# A minibinder on the strand edge of a Bacteroidota ATPase

The surface this binder covers consists of an exposed β-strand, a largely hydrophobic patch beside it, and charged helical residues at the rim. It belongs to an ATPase from an unclassified Bacteroidota, and the sequence may be just one domain of that protein. All structures and binding effects here are computed estimates, and none has been measured.

Target: MRKVAIPTVRGLLSSHFGGCEVFTIFNIEDNKVIGVEVLPTPEHLTGSYPNFLAAQKITDIIVGGVGRRAIEIFNQEGINVYTGAQVKLPKDIAEDFLADRLSLTGNSCDHEGNGGGPESHGEHQHHQH

Starting binder, 65 residues: QEPFRITFYYDARDEEELRRQVEVVKRMIAEAERGSPESYRYLAALLQALMFLRSELRELEEKSQ

Computed backbone of the complex, before any changes:
């Protein structure tokens, strides 16, 4: 079962992970959405959002931009991070994600200047990180 | 204690059920607006849930036409 989180503000994907007001979580089984959860954000402290989501047992998160600290926490928890999604309805993002047609342009909030080449979101599936 | 959340199960997804869920969420919004300042932190989740439910209803209505 997959639990895909989409940080949401004003009904749309939040362009910046830390700027969301809720998390929209799609519960997925056999490549079908079987349920949706909407959770308010916790108190906004360093690391609180990714730790909160890890506690919710999410498996994947789809973001526009996201800070390095959040990525580190997601990676430590084995949560797959997809960056550079377009601002649109979480439902449409989830549908595109399940159909393998979600456009992802990479992390717009990479402030550390680590500008490697275009990210491939086809992922190397040899080992889990 | 479990964090506050609003959950929609797709196995109950039909127009009558979605309309009932809309009314439940609208009632919860009204109660949150009358509550203490802490209750306001849930208002964003309730409004997002309402937006989501209305979108699901619109999609079902379009399929029936």
């Amino acid at each position: 079962m997959r639990k895909v989180a989409i940080p949401t503000v004003r009904g749309l994907l939040s362009s910046h992970f830390g700027g969301c007001e809720v998390f929209t979580i799609f519960n997925i089984e056999d490549n079908k959405v079987i349920g949706v959860e909407v959770l308010p954000t916790p108190e906004h402290l360093t690391g609180s959002y990714p730790n909160f989501l890890a506690a919710q047992k999410i498996t994947d998160i789809i973001v526009g931009g996201v800070g390095r600290r959040a990525i580190e926490i997601f990676n430590q928890e084995g949560i797959n991070v997809y960056t550079g999604a377009q601002v649109k309805l979480p439902k449409d993002i989830a549908e595109d994600f399940l159909a393998d047609r979600l456009s992802l342009t990479g992390n717009s909030c990479d402030h550390e200047g680590n500008g490697g080449g275009p990210e491939s979101h086809g992922e190397h599936q040899h080992h889990q990180h | 204690q479990e964090p506050f959340r609003i959950t929609f199960y797709y196995d109950a997804r039909d127009e009558e059920e979605l309309r009932r869920q809309v009314e439940v969420v609208k009632r919860m919004i009204a109660e949150a607006e009358r509550g203490s300042p802490e209750s306001y932190r849930y208002l964003a989740a309730l409004l997002q849930a309402l937006m989501f439910l209305r979108s699901e209803l619109r999609e079902l209505e379009e399929k029936s036409q």

The binder's first strand pairs with the target's, making backbone hydrogen bonds to target Ile34, Val36 and Val38. Its second helix lies across the neighbouring patch, from target Pro40 to Lys91. Each round edits the parent sequence, the best design up to that point.

## The paired strand and the helix beside it

Round 1 is Phe4→Leu, and predicted binding moves downward from the parent sequence. Binder Phe4, in the loop before the strand, rests on target Pro40. The variant cannot be placed reliably, but aromatic faces stack well on proline rings, and leucine presumably makes a poorer cover.

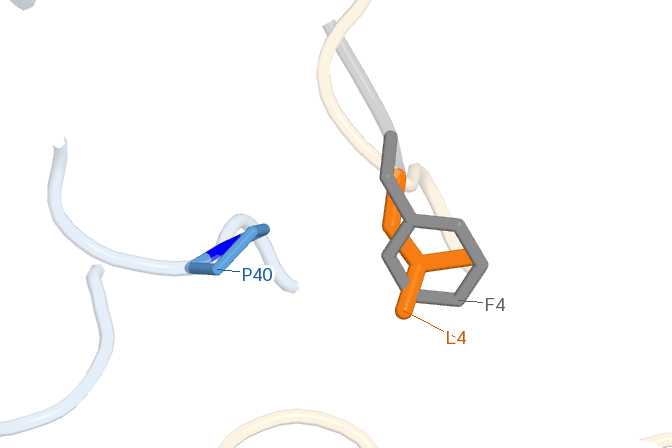
Phe4→Leu beside target Pro40, with the old side chain gray, the new one orange and the target's residues blue. Here and below, any dashes link polar atoms that lie close in one sampled model; a bond that most other predictions lack is treated as absent in the text.

In round 2, the Ile6→Val + Arg41→Lys variant performs on par with the parent sequence in the model. Val6 keeps the strand's backbone hydrogen bond to target Val38. On the helix, Lys41 gives up arginine's hydrogen bond to the backbone of target Thr41 and only grazes Pro40, so that bond seems dispensable. Neither edit is kept.

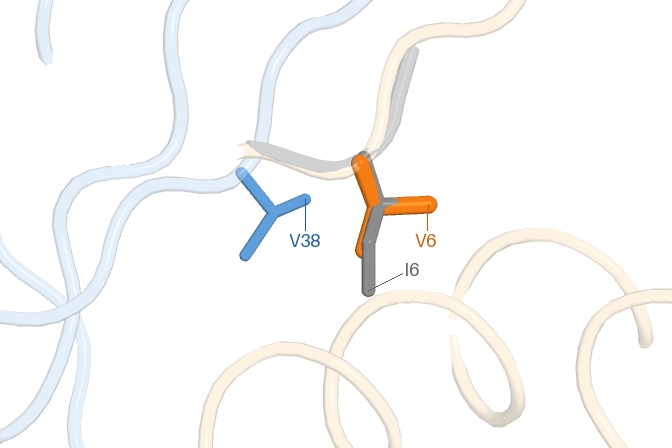
Ile6→Val beside target Val38.

Round 3, Ala45→Trp + Ser55→Trp, greatly weakens the predicted association. In the parent's helix, Ala45 sits against target Pro40 and Ser55 just reaches Lys91. No dependable pose emerges. An indole in alanine's small space could well prop the helix off the surface, though either edit may be responsible.

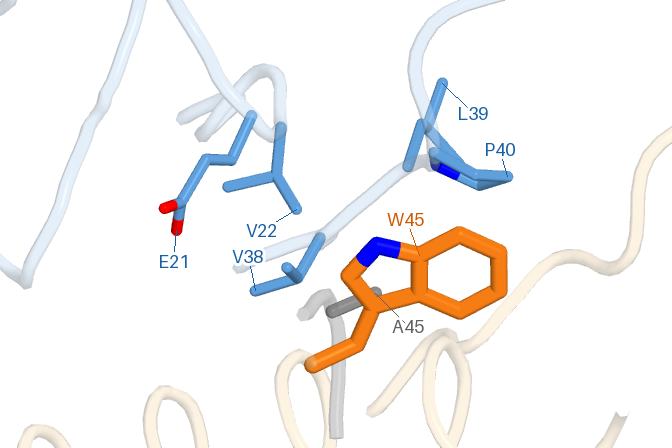
Ala45→Trp among target Glu21, Val22, Val38, Leu39 and Pro40.

As for round 4, Tyr10→Phe + Glu56→Gln, the binder is expected to bind far worse. Tyr10, just past the strand, covers target Val33, Ile34 and Val36, while Glu56 forms a salt bridge with target Lys91. The edits remove a hydroxyl and a negative charge, and with the pose uncertain their costs cannot be separated.

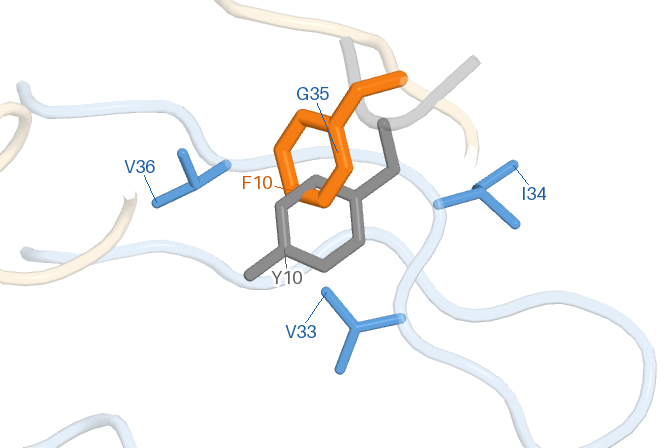
Tyr10→Phe beside target Val33, Ile34, Gly35 and Val36.

With Phe8→Tyr + Tyr10→Trp in round 5, the modelled complex is likely looser than the parent's. Both original rings lean on target Val36, and both positions supply backbone pairing. Larger rings may crowd this stretch, but the model settles on no arrangement that would show it.

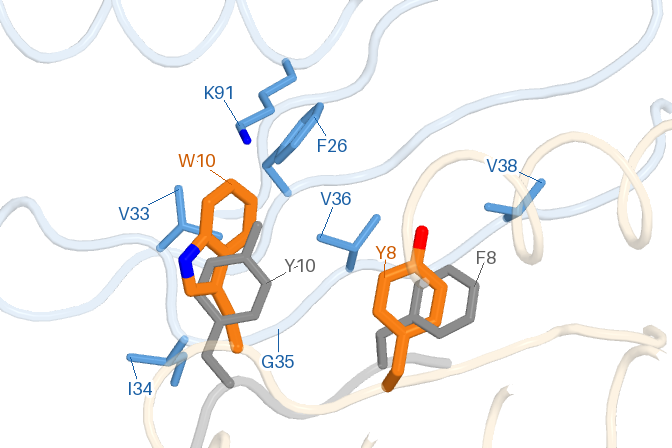
Phe8→Tyr + Tyr10→Trp, with the target's Val33–Val36 stretch, Phe26, Val38 and Lys91.

In round 6, Arg41→Ile + Ala45→Ile sharply weakens predicted binding. Isoleucine cannot make arginine's hydrogen bond to target Thr41, and it adds bulk where Ala45 meets Pro40. The pose is again unresolved. Since round 2 tolerates losing that bond, I suspect crowding at 45, although two β-branched residues could also unsettle the helix.

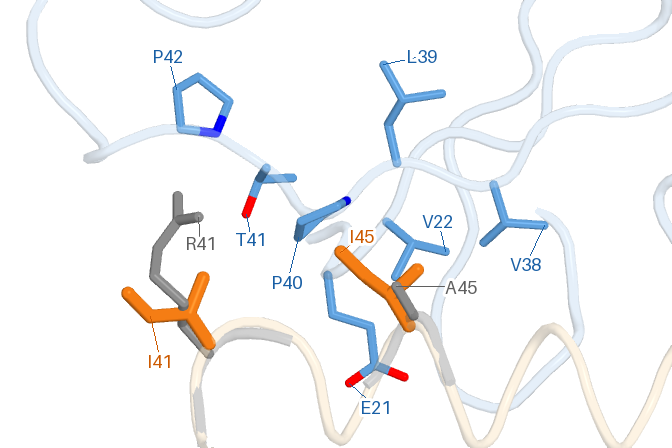
Arg41→Ile + Ala45→Ile, laid onto the earlier design's pose, near target Val22, Val38, Pro40 and Thr41.

Round 7 is Phe8→Ile, and per the model binding moves far upward. Ile8 keeps the backbone hydrogen bond to target Val36 but packs less against it than the ring does. Binder Thr7 eases off target Glu37, while binder Ala45 gains contact with Val38. My reading is that a smaller, β-branched side chain suits the strand and lets the helix settle. This becomes the parent sequence.

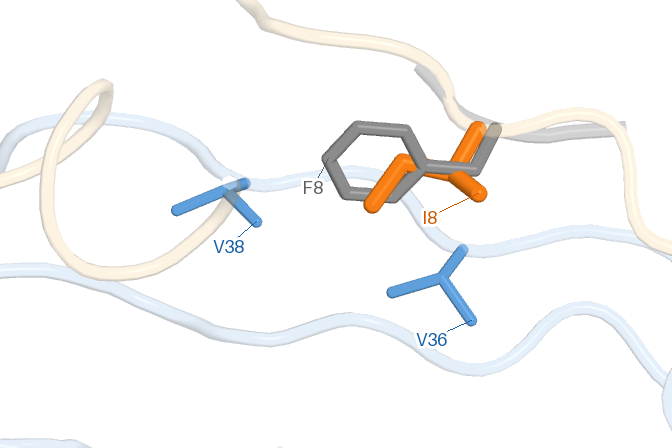
Phe8→Ile beside target Val36 and Val38.

## The two ends of the interface

In round 8, the Phe4→Tyr + Tyr10→Asn + Ser55→Gln variant is predicted to perform worse than the new parent. Tyr4 still covers target Pro40, and Gln55 gains packing on Lys91 and a hydrogen bond to Asp92. However, Asn10 loses the packing on target Val33, Ile34 and Gly35 and the backbone bond to Ile34. Binder Ala45 also leaves Val38, and binder Glu59 nears the like-charged Asp92. The loss at 10 is a plausible cause, though not an isolated one.

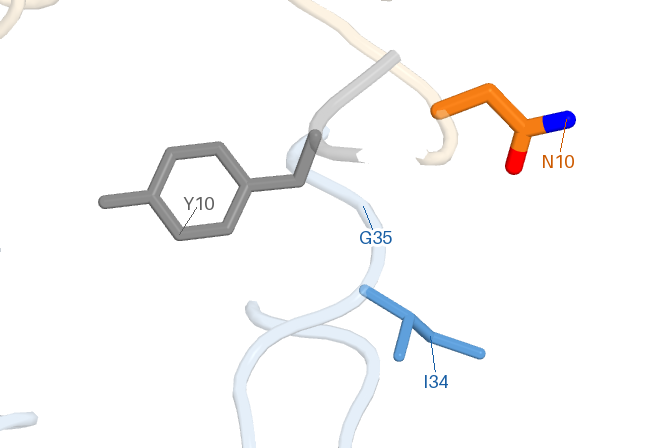
Tyr10→Asn beside target Ile34 and Gly35, with the old binder laid onto the new pose.

Round 9, Tyr42→Asp + Phe52→Val + Glu59→Asp, leaves the computed association about unchanged. Asp42 largely lets go of target Pro40, and Val52 retains Val36 while losing Phe26 and Lys91. Asp59 keeps the salt bridge to Lys91 and no longer sits near target Glu95, so relief of repulsion may offset the lost packing. The parent sequence stays.

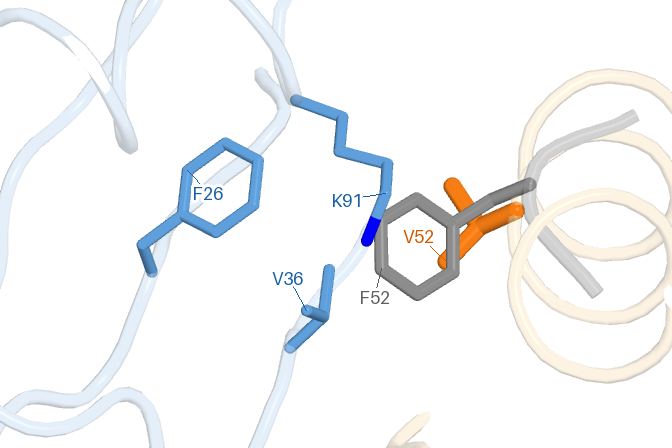
Phe52→Val with target Phe26, Val36 and Lys91.

With round 10, Arg41→Ile + Ala45→Phe + Glu56→His, the binder ends up binding far worse in the prediction, with no trustworthy pose. The edits remove the side chains that bond to target Thr41 and Lys91, and put a ring where Ala45 fits against Val38. Every enlargement of 45 has accompanied a large drop, though always alongside other edits.

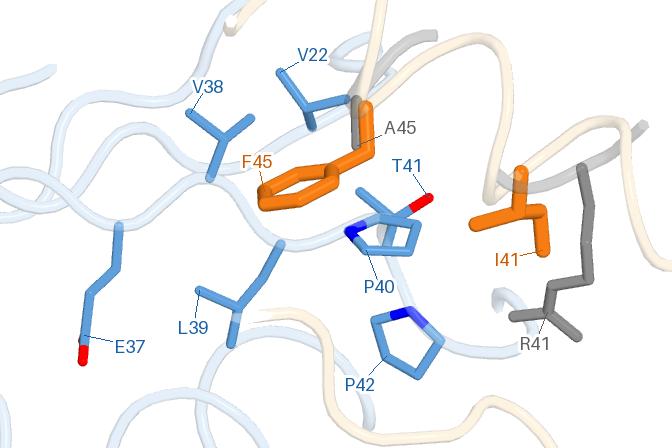
Arg41→Ile + Ala45→Phe, laid onto the earlier design's pose, near target Val22, Val38, Pro40 and Thr41.

## The central patch and its borders

For Ile6→Met + Asp11→Leu + Ala44→Leu in round 11, the modelled complex is likely much looser. Locally little changes: Met6 still pairs with target Val38, Leu11 skims Ile34 as aspartate does, and Leu44 still meets Glu21. Yet binder Arg5 loses its salt bridge to target Glu37, Tyr10 its packing on Ile34, and Tyr42 its packing on Pro40. Such scattered losses suggest a subtly different seating.

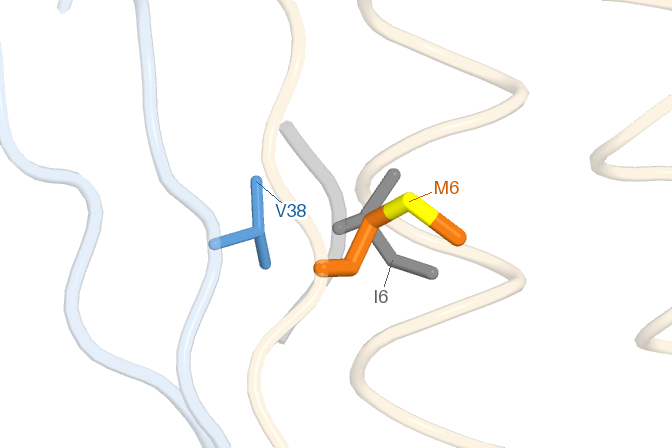
Ile6→Met beside target Val38.

In round 12, Phe52→Asn weakens predicted binding severely. Binder Phe52 spans target Phe26, Val36 and Lys91, whereas asparagine only brushes Val36 and Val38. Binder Gln48 also loses target Thr8, and Glu56 its packing on Lys91. Valine is tolerated here in round 9, so nonpolar character probably matters more than the ring itself.

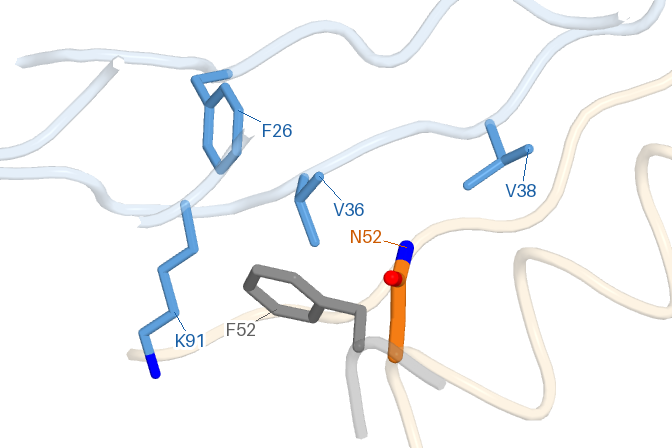
Phe52→Asn with target Phe26, Val36, Val38 and Lys91.

Round 13 is Phe4→Lys + Thr7→Glu + Tyr42→Leu, and computed binding moves far downward. Both aromatic residues on target Pro40 give way to side chains that hardly reach it. Glu7, like threonine, makes little contact, but brings a negative charge near target Glu37. Binder Tyr10 also loses its backbone bond to Ile34. Uncovering Pro40 probably contributes.

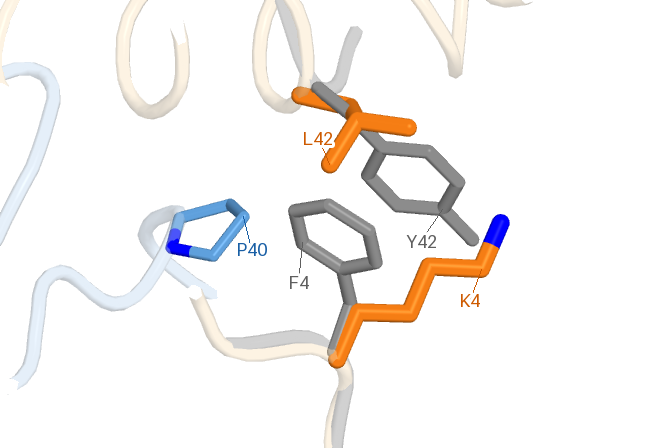
Phe4→Lys + Tyr42→Leu around target Pro40.

In round 14, the Phe4→Ile + Thr7→Val variant performs worse than the parent sequence in the model. Ile4 only skims target Leu39 and Pro40, Val7 remains peripheral, and Tyr10's backbone bond again goes. Binder Arg41 gains contacts with Pro40 and Thr41, evidently not enough. As in round 1, an aliphatic residue seems a poor substitute for Phe4.

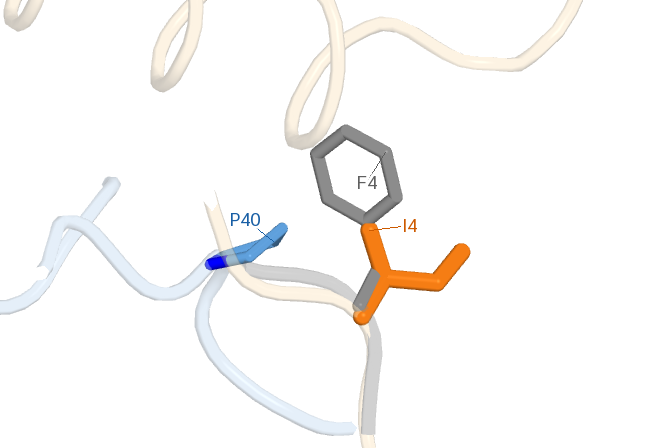
Phe4→Ile beside target Pro40.

Round 15, Gln48→Lys, greatly weakens the modelled association. Gln48 reaches from the helix to target Thr8, Val22 and Val38, while lysine finds no lasting contact. The whole pose shifts, and Tyr10 loses its hold on target Val33 and Ile34. This largely nonpolar site presumably accepts a neutral amide much more readily than a longer, charged side chain.

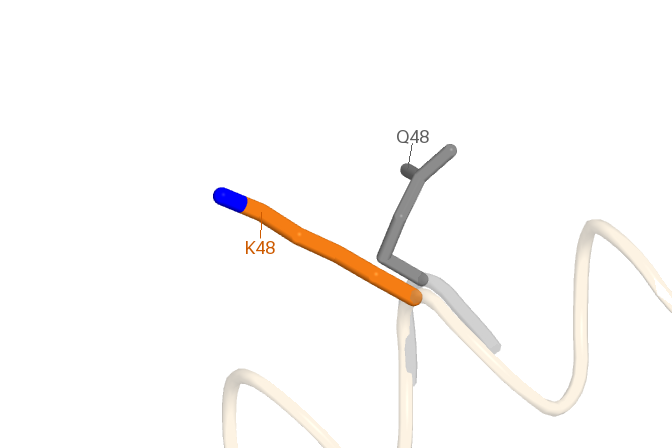
Gln48→Lys, with the old binder laid onto the new pose and no target residue close enough to draw.

## Along the strand edge

As for round 16, Ile6→Leu, the binder is predicted to bind far worse. Leu6 keeps the backbone bond to target Val38 and even adds packing there, and Gln48 gains a hydrogen bond to the backbone of target Gly11. But binder Pro3 loses target Phe52, Ala45 loses Val38, and Gln48 loses Thr8. With valine tolerated and methionine part of a large drop, I infer that position 6 needs β-branching, which favors strand geometry.

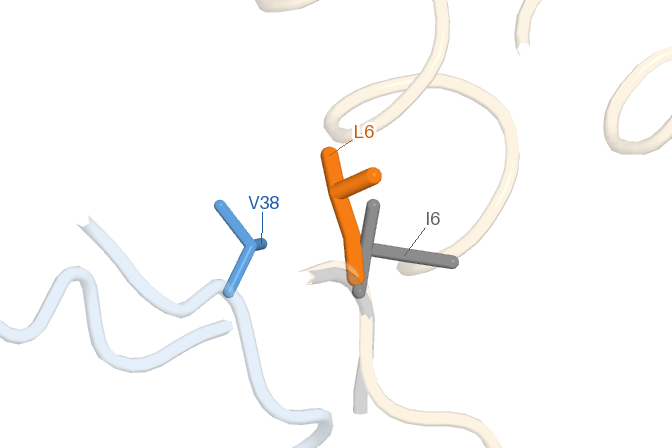
Ile6→Leu beside target Val38.

With Tyr10→Ile + Ser55→Leu in round 17, the computed complex is likely tighter than the parent's. Ile10 keeps the packing on target Val33 and Ile34 and the backbone bond to Ile34, while binder Asp11 now packs on and pairs with Ile34 too. Leu55 reaches target Leu89, a hydrophobic contact serine lacks, though Glu56 packs less on Lys91. Either end could supply the gain, and both edits enter the parent sequence.

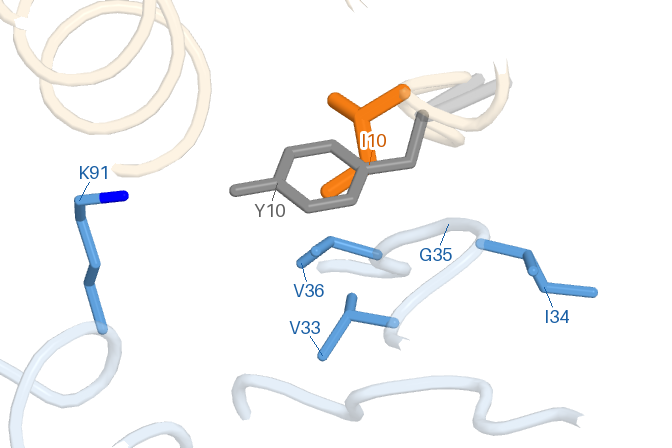
Tyr10→Ile with target Val33, Ile34, Gly35, Val36 and Lys91.

In round 18, Ile6→Val + Ser36→Pro + Arg41→Lys improves predicted binding. Val6 keeps its pairing with target Val38, Lys41 trades the Thr41 bond for a slight touch on Pro40, and binder position 36 stays off the target. These contacts do not explain the gain. Proline may stiffen its loop, since the other two edits are neutral together in round 2, but the parent has also changed since then. All three are kept.

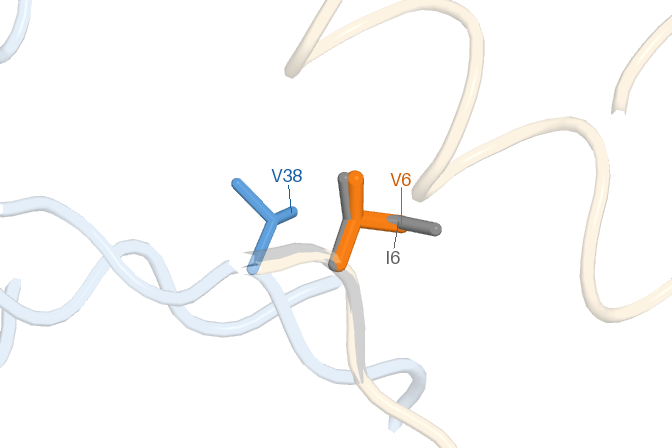
Ile6→Val beside target Val38.

## The whole interface

The best design is that of round 18, carrying Ile6→Val + Phe8→Ile + Tyr10→Ile + Ser36→Pro + Arg41→Lys + Ser55→Leu. It is predicted to bind far better than the starting binder, and its interface is modelled with confidence.

Final binder: QEPFRVTIYIDARDEEELRRQVEVVKRMIAEAERGPPESYKYLAALLQALMFLRLELRELEEKSQ

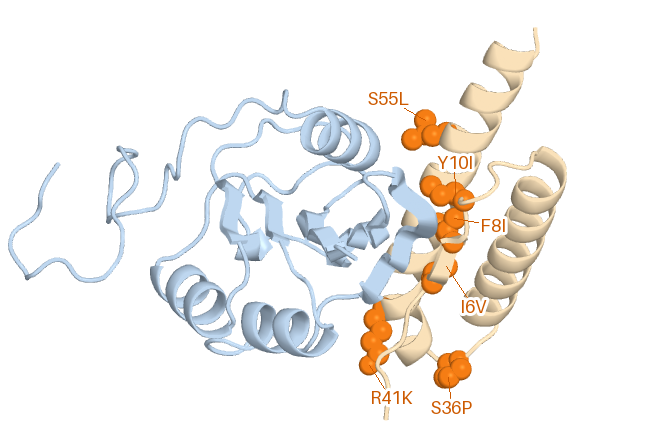
The final complex, with the target pale blue, the binder pale orange and the side chains that differ from the start as orange spheres.

The predictions favor a binder that pairs with target Ile34, Val36 and Val38, using compact, β-branched hydrophobic residues at binder positions 6, 8 and 10. Position 8 is the clearest case, and leucine is no stand-in at 6. Ahead of the strand, they favor an aromatic residue at 4 over target Pro40, and the final design retains Arg5 against target Glu37.

On the helix, they favor a small residue at 45, neutral glutamine at 48, and a nonpolar side chain at 52 facing target Phe26 and Val36. Leucine at 55 against target Leu89 and acidic residues at 56 and 59 near Lys91 belong to the favored design, though none is tested alone. The things to avoid are lysine at 48 and asparagine at 52, and probably also bulk at 45, larger rings at 8 and 10, and leaving Pro40 uncovered.